# Reading a Binder Site on a Bacterial Prolyl Isomerase

A phenylalanine stands out on this target: three side chains from one binder helix pack against it. The target is a bacterial peptidyl-prolyl cis-trans isomerase, an enzyme that speeds the flipping of peptide bonds before proline. The binder is a three-helix miniprotein. Every structure here is a computer model, and every binding outcome is a prediction drawn from those models, not a measurement.

Target sequence: MVIIEMENGGVMKAELYPETAPKTVENFIKLVKEGFYDGLIFHRVIPGFMIQGGCPEGTGMGGPGYSIFGEFEQNGFPNPVKHTRGVLSMARAMDPDSAGSQFFIMHEAAPHLDGSYAAFGKVVEGMEVVDQIASQPTDRNDRPKEEQKIRRITIE

Starting binder sequence: QRSPKLQKLMKEFRLKFGIDPDELSDEELIEKAKELEEESEAQSAAMKAAAEANKGSPVYPLLLVLYMIYRDKVQAAEALIEALEAQ

Structure prediction before any mutation:
Amino acid sequence: MVIIEMENGGVMKAELYPETAPKTVENFIKLVKEGFYDGLIFHRVIPGFMIQGGCPEGTGMGGPGYSIFGEFEQNGFPNPVKHTRGVLSMARAMDPDSAGSQFFIMHEAAPHLDGSYAAFGKVVEGMEVVDQIASQPTDRNDRPKEEQKIRRITIE
Amino acid sequence: QRSPKLQKLMKEFRLKFGIDPDELSDEELIEKAKELEEESEAQSAAMKAAAEANKGSPVYPLLLVLYMIYRDKVQAAEALIEALEAQ
């Protein structure tokens, strides 16, 4: 179980699926324990779809300096998790093995992502915080006008 | 000589657009990337407008995924143009 605490006091709790996406979860936990996500933002927010964060530069172009294997069906790795409301999944470039640190949380279901991204967990408490972040006013690049900053992520 | 940063951006460009940037001069690549950026901007705007018109429809999630895809294409082209013009 991970606890995502927002700087403004909002708290989300997510369970992780290490049996489904072992390398993805291992990498996420490693980054959490290092404090990698502390102070990072949700830099891309699309209401009705997802909120995306975990870029160390806050631009969507950054990562941890390495990439991990893509644990999803279209990359030859069984992952049956559907992208339903609250699911955590790894952002990536077109290369299926390009995920690093960036992740997204589903605001609403998008089944067209199923089998194409490494879903690795799900929010079990605090979906209202995801809804609040998703509702923030954004600029033309889907960036929240008021920063949605992660205070810290901890393991319970 | 093309830097490691530029090589990474060229790889992303090839993957997103299906065009081999190694076969183009820097000037040709800038011109092509600007064309594709403009097309991708128009496609993203069309997908955003279609999504707004179809809220509550079963196609709405697909339109948002397509919107995101075209926004990613715009960013890949913009990043490549900036890197080429800065060298």
């Amino acid at each position: 179980m991970v606890i995502i605490e927002m700087e403004n006091g909002g708290v989300m709790k997510a369970e992780l699926y290490p049996e489904t996406a072992p390398k993805t979860v291992e990498n996420f936990i490693k980054l959490v324990k290092e404090g990698f996500y502390d102070g990072l933002i949700f830099h891309r927010v699309i209401p009705g779809f997802m909120i995306q964060g975990g870029c160390p530069e806050g631009t969507g172009m950054g990562g941890p300096g390495y990439s991990i294997f893509g644990e999803f069906e279209q990359n030859g790795f069984p992952n049956p998790v559907k992208h339903t409301r609250g699911v955590l999944s790894m952002a990536r470039a077109m290369d299926p093995d390009s995920a690093g640190s960036q992740f997204f949380i589903m605001h609403e279901a998008a089944p067209h992502l199923d089998g194409s991204y490494a879903a690795f967990g799900k929010v079990v408490e605090g979906m209202e915080v995801v809804d609040q972040i998703a509702s923030q006013p954004t600029d033309r690049n889907d960036r929240p006008k008021e920063e949605q900053k992660i205070r810290r992520i901890t393991i319970e | 000589q093309r830097s490691p940063k530029l090589q990474k951006l060229m790889k992303e460009f090839r993957l997103k657009f299906g065009i081999d940037p190694d076969e183009l001069s820097d000037e040709e690549l800038i011109e092509k990337a600007k064309e594709l950026e403009e097309e991708s901007e128009a496609q993203s705007a069309a997908m955003k407008a279609a999504a707004e018109a179809n809220k509550g429809s079963p196609v709405y999630p697909l339109l948002l995924v397509l919107y995101m895809i075209y926004r990613d294409k715009v960013q890949a082209a913009e990043a490549l143009i900036e890197a080429l013009e800065a060298q």

That phenylalanine is target Phe49, met by binder Leu64, Val65 and Met68 on helix 3. Around it, binder Asp72 pairs with target Arg44, binder Arg71 hydrogen-bonds to target Asn141, and binder Tyr67 reaches target Ile46 and Asp142. Helix 1 adds Lys11, paired with target Asp95, and Leu15 and Lys16, both against target Met94.

Each design below changes the running best, which at first is the starting binder. A design takes over that role only if it is predicted to bind better.

## 1. p.Val65Ile

Does p.Val65Ile, on helix 3, make this binder a weaker binder of the target?

Prediction: Yes, weaker; the running best stays. Val65 packs on target Phe49 and Leu113. Ile65 keeps both and adds target His112, but the neighbors shift: binder Leu15 loses target Met94, and Leu64 trades target Gly48 for Ile46. Probably the slightly larger side chain fits less well here, despite touching more.

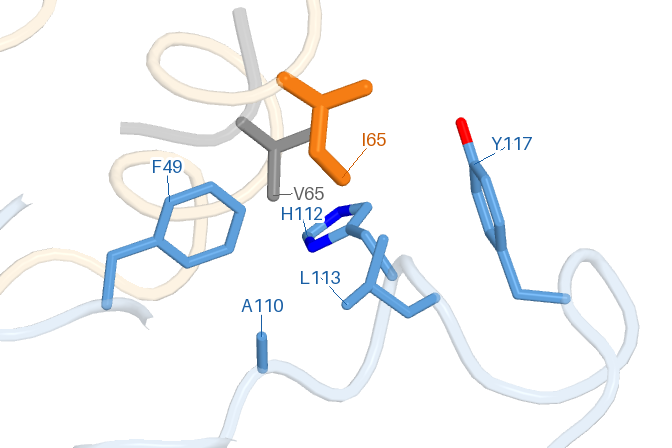
Close-up of p.Val65Ile, old side chain gray, new one orange, with target Phe49, Ala110, His112, Leu113 and Tyr117 in blue. Dashes in these pictures mark polar contacts in a single prediction; the description keeps to bonds found in a majority of the models.

## 2. p.Glu12Arg + p.Leu62Val

Does p.Glu12Arg + p.Leu62Val, one change on helix 1 and one on helix 3, render the binder less effective at binding the target?

Prediction: Yes, much less effective; the running best stays. Glu12 lies lightly against target Ala93 and Met94, while Leu62 packs on target His112. With both changed, the model finds no reliable placement, so there are no new contacts to read. Glu12Arg reverses a charge close to target Asp95, which is a possible cause, but the pair is not separated here.

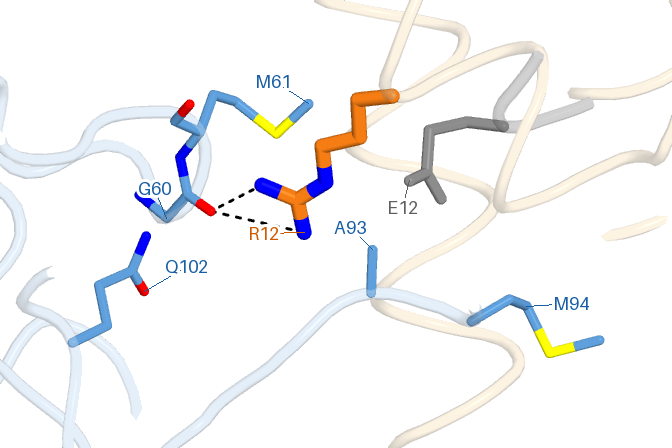
Close-up of p.Glu12Arg with target Gly60, Met61, Ala93, Met94 and Gln102.

## 3. p.Leu64Val + p.Met68Tyr

Is binding to the target diminished in the p.Leu64Val + p.Met68Tyr variant, with both changes on helix 3?

Prediction: Yes, greatly diminished; the running best stays. Both residues pack on target Phe49, and Leu64 also covers target Gly48. The variant has no trustworthy pose. One side chain shrinks while the other becomes bulkier and more polar, which may upset the packing around Phe49; which change matters more is unknown.

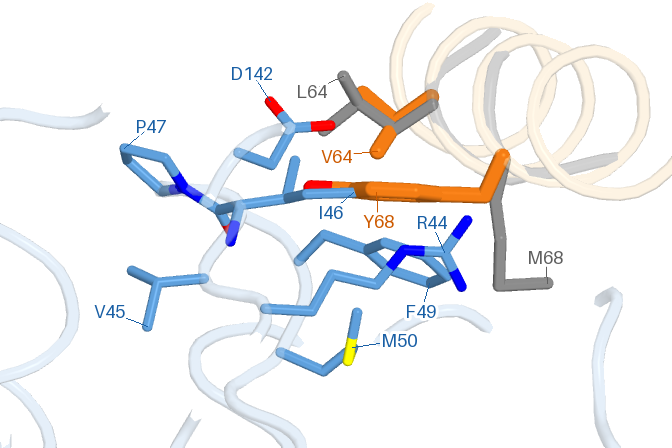
Close-up of p.Leu64Val + p.Met68Tyr, laid onto the earlier design's pose, with target Arg44, Val45, Ile46, Pro47, Phe49, Met50 and Asp142.

## 4. p.Lys16Met + p.Leu62Thr

I'd be very thankful if you could tell me whether the p.Lys16Met + p.Leu62Thr variant loses or gains affinity relative to the running best.

Prediction: Neither loss nor gain to speak of; the running best stays. On helix 1, Met16 still packs on target Met94, as Lys16 does. On helix 3, Thr62 still packs on target His112 and adds a hydrogen bond to it. The preserved contacts fit an unchanged result: Thr is smaller than Leu, but its polar group suits a histidine.

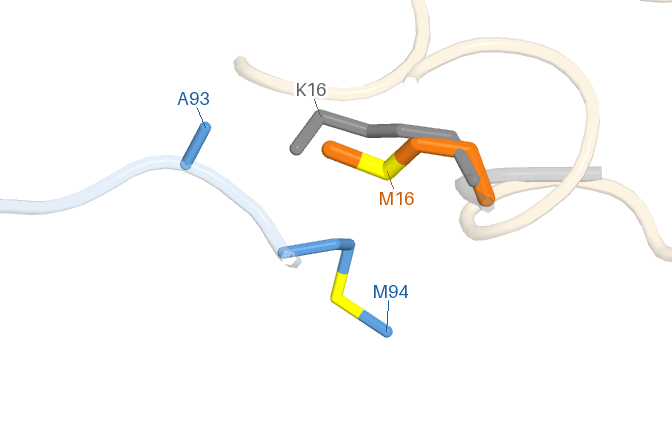
Close-up of p.Lys16Met with target Ala93 and Met94.

## 5. p.Lys11Met + p.Leu64Phe

Does p.Lys11Met + p.Leu64Phe, on helices 1 and 3, make this binder a weaker binder of the target?

Prediction: Yes, far weaker; the running best stays. Lys11 forms a salt bridge with target Asp95, which an uncharged Met cannot replace. Leu64 packs on target Gly48 and Phe49, where Phe brings a larger, aromatic ring. The modeled complex is too uncertain to show what either new side chain does, and the two effects cannot be told apart.

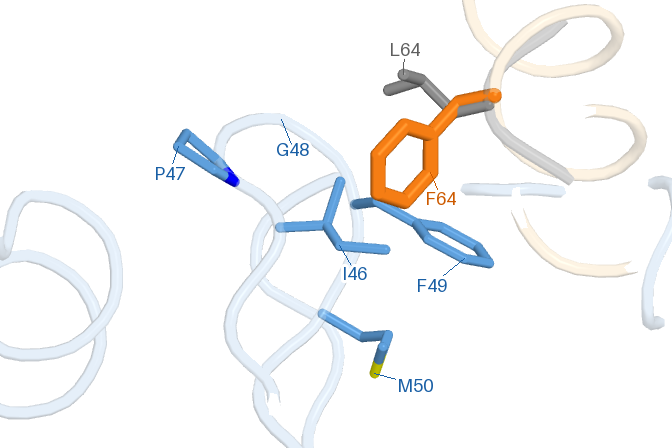
Close-up of p.Leu64Phe, laid onto the earlier design's pose, with target Ile46, Pro47, Gly48, Phe49 and Met50.

## 6. p.Leu64Phe + p.Tyr67Glu

Does p.Leu64Phe + p.Tyr67Glu, both on helix 3, render the binder less effective at binding the target?

Prediction: Yes, much less effective; the running best stays. Tyr67 packs on target Ile46 and Asp142 and hydrogen-bonds to Asp142. Again no dependable pose emerges. Glu67 would put a negative charge near a negative aspartate, a likely penalty, but Leu64Phe is present too, as it was in design 5, so the blame stays shared.

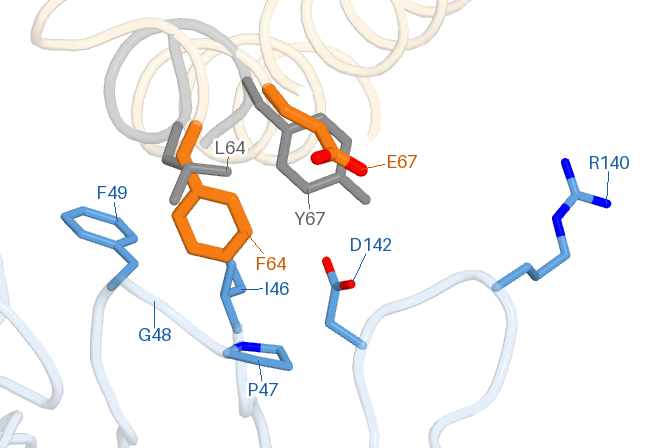
Close-up of p.Leu64Phe + p.Tyr67Glu, laid onto the earlier design's pose, with target Ile46, Pro47, Gly48, Phe49, Arg140 and Asp142.

## 7. p.Lys16Gln + p.Tyr67His

Is binding to the target diminished in the p.Lys16Gln + p.Tyr67His variant, changed on helices 1 and 3?

Prediction: No; it is enhanced, and this design becomes the running best. Gln16 still packs on target Met94. His67 gives up target Ile46 but keeps its packing and hydrogen bond with target Asp142, and binder Lys48 now forms a salt bridge with that same aspartate. Binder Pro61 loses its packing on target Ala110. The smaller His may leave room for Lys48, though the two changes are not tested apart.

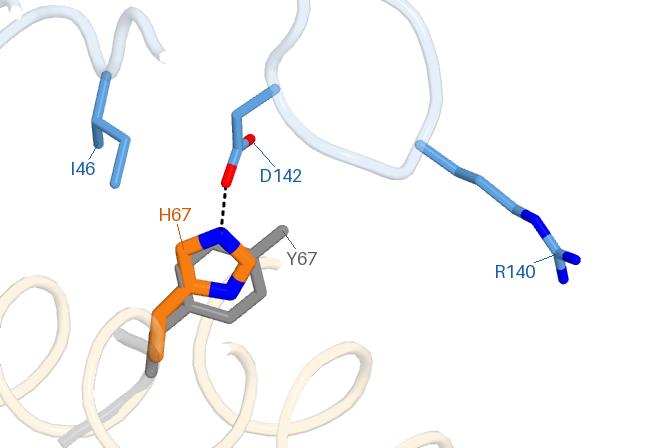
Close-up of p.Tyr67His with target Ile46, Arg140 and Asp142.

## 8. p.Pro61Tyr

I'd be very thankful if you could tell me whether the p.Pro61Tyr variant, changed on helix 3, loses or gains affinity relative to the running best.

Prediction: It loses a great deal of affinity; the running best stays. Pro61 only grazes target Ala109 and His112. Tyr61 makes many more contacts, with target Phe49, Ala110 and Pro111 and the backbone of Ala109, yet the whole binder moves. Lys11 loses target Asp95, and Glu12 loses target Ala93 and the backbone of Met94. Tyr is probably too bulky for the original pose.

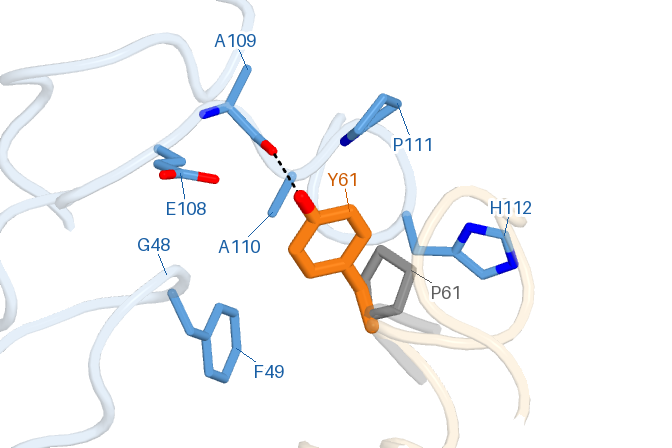
Close-up of p.Pro61Tyr, the old binder laid onto the new pose, with target Gly48, Phe49, Glu108, Ala109, Ala110, Pro111 and His112.

## 9. p.Lys11Gln

Does p.Lys11Gln, on helix 1, make this binder a weaker binder of the target?

Prediction: No, binding is about unchanged; the running best stays. Lys11 pairs with target Asp95, while the uncharged Gln11 makes no lasting contact. The lost salt bridge therefore seems to contribute little, perhaps because charged groups at a surface also interact well with water.

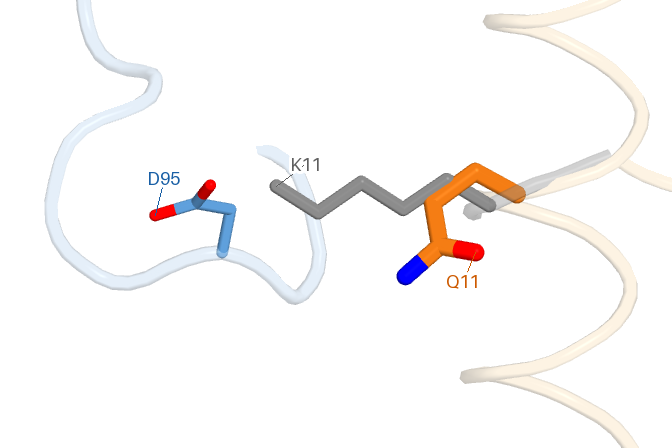
Close-up of p.Lys11Gln with target Asp95.

## 10. p.Leu64Pro

Does p.Leu64Pro, on helix 3, render the binder less effective at binding the target?

Prediction: Yes, less effective; the running best stays. Leu64 packs on target Gly48 and Phe49; Pro64 keeps only Phe49. The smaller side chain likely covers less of this greasy patch. Here position 64 changes alone, so the loss belongs to it.

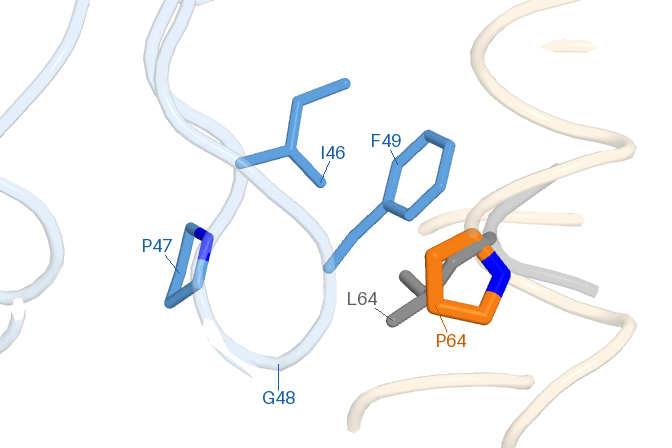
Close-up of p.Leu64Pro with target Ile46, Pro47, Gly48 and Phe49.

## 11. p.Arg71Phe

Is binding to the target diminished in the p.Arg71Phe variant, changed on helix 3?

Prediction: Yes, greatly diminished; the running best stays. Arg71 hydrogen-bonds to target Asn141, whereas Phe71 merely packs on it. The pose also shifts: Lys11 leaves target Asp95 for the backbone of Gly65, and Glu12 leaves target Ala93 and Met94 for Met61. A greasy ring is probably a poor partner for a polar asparagine.

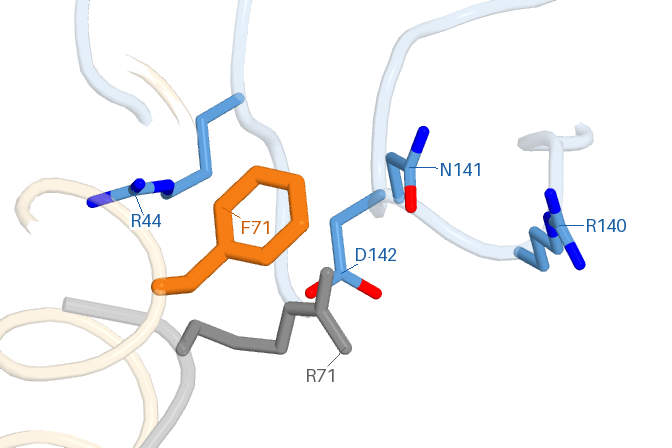
Close-up of p.Arg71Phe with target Arg44, Arg140, Asn141 and Asp142.

## 12. p.Glu41Leu + p.Pro61Val

I'd be very thankful if you could tell me whether the p.Glu41Leu + p.Pro61Val variant, changed on helices 2 and 3, loses or gains affinity relative to the running best.

Prediction: It loses affinity; the running best stays. Glu41 forms a salt bridge with target Arg140, and Leu41 finds no steady partner. Val61, by contrast, packs on target Ala110 and His112, more firmly than Pro61 did. Losing the charge pair is the likelier cost, but the changes are not separated.

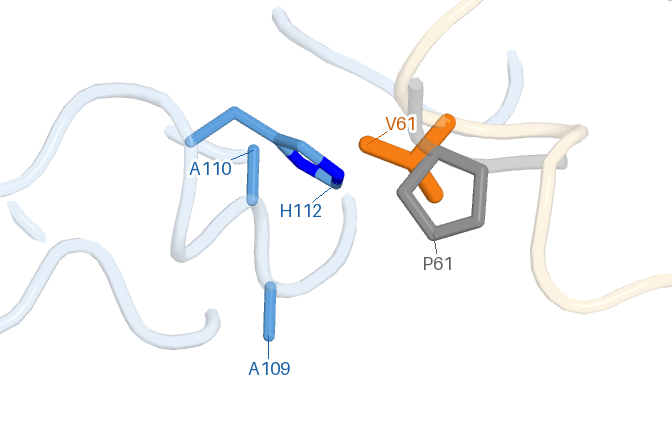
Close-up of p.Pro61Val with target Ala109, Ala110 and His112.

## 13. p.Gln75Arg

Does p.Gln75Arg, on helix 3, make this binder a weaker binder of the target?

Prediction: No, binding is about unchanged; the running best stays. Gln75 hydrogen-bonds to the backbone of target Thr59 and packs on target Met61. Arg75 keeps Met61 but loses the hydrogen bond and sits near target Arg44, a like charge. Those look like drawbacks, and the contacts do not show what offsets them.

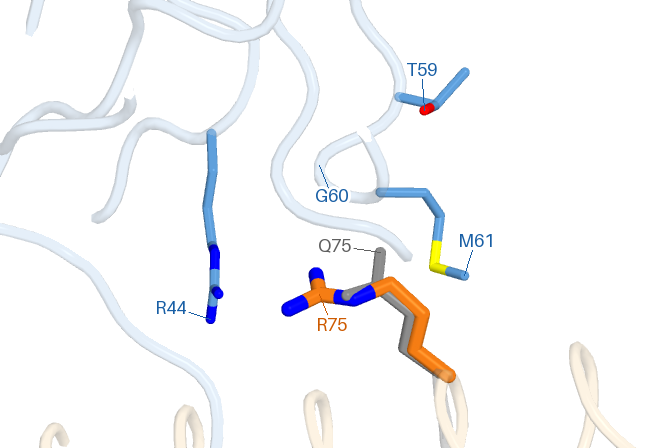
Close-up of p.Gln75Arg with target Arg44, Thr59, Gly60 and Met61.

## 14. p.Ala76Asn

Does p.Ala76Asn, on helix 3, render the binder less effective at binding the target?

Prediction: No, more effective, and this design becomes the running best. Ala76 has no steady contact, and Asn76 just brushes target Met61. Elsewhere, Pro61 regains target Ala110 while Gln16 lets go of target Met94. These small differences do not clearly explain the gain.

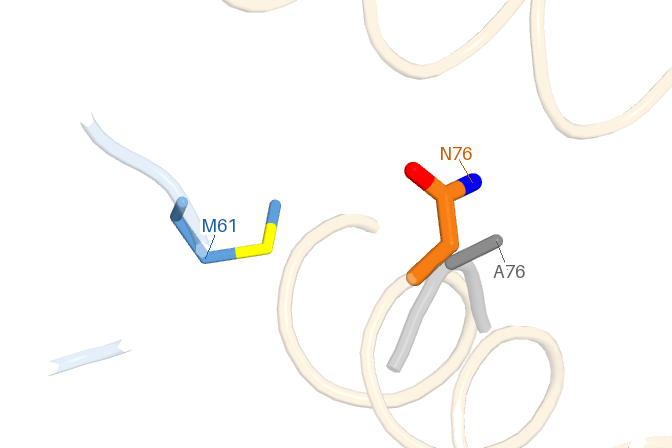
Close-up of p.Ala76Asn with target Met61.

## 15. p.Glu37Val

Is binding to the target diminished in the p.Glu37Val variant, changed on helix 2?

Prediction: No, it is essentially undiminished; the running best stays. Neither Glu37 nor Val37 holds any steady contact with the target, so a flat result is what one would expect from a residue away from the interface.

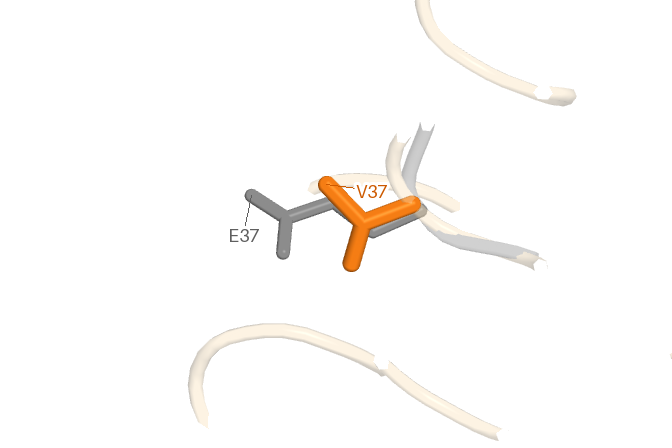
Close-up of p.Glu37Val, with no target residue close enough to be drawn.

## The overall best

The overall best is design 14, which carries p.Lys16Gln + p.Tyr67His + p.Ala76Asn relative to the start. It is predicted to bind far better than the starting binder, and its modeled interface is a confident one.

Final binder sequence: QRSPKLQKLMKEFRLQFGIDPDELSDEELIEKAKELEEESEAQSAAMKAAAEANKGSPVYPLLLVLHMIYRDKVQNAEALIEALEAQ

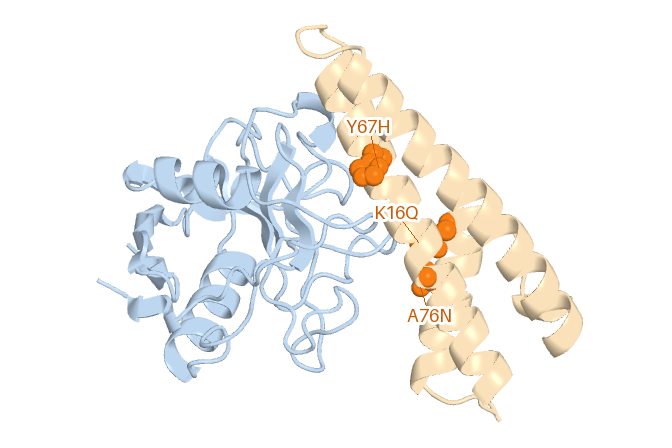
The whole final complex, target pale blue and binder pale orange, with side chains that differ from the start as orange spheres.

## What this target wants from a binder

The predictions favor a helix that lays compact, greasy side chains on target Phe49. Leu64 and Val65 do this best among the residues tried: Pro at 64 and Ile at 65 each cost binding alone. Val or Phe at 64, and Tyr at 68, appear only in failed pairs, so their own effects remain open.

Around that patch, polar partners are favored. Arg71 suits target Asn141, and Phe there is strongly disfavored. Near target Asp142, His67 with Lys48 looks promising, while Glu67 looks risky, though both verdicts come from paired changes. Glu41 opposite target Arg140 and Glu12 beside target Met94 seem worth keeping, with the same caution. Asp72, paired with target Arg44, was never varied.

At 61, the predictions warn against a bulky Tyr. Other places are forgiving: Lys11 can become Gln, Gln75 can become Arg, and Glu37 can become Val with little predicted effect. Position 62 appears to accept Thr. Asn76 helps for reasons the contacts leave unclear.

The broader lesson is that more contacts do not guarantee a better prediction. Ile65 and Tyr61 both touch more of the target, and both are predicted to bind worse.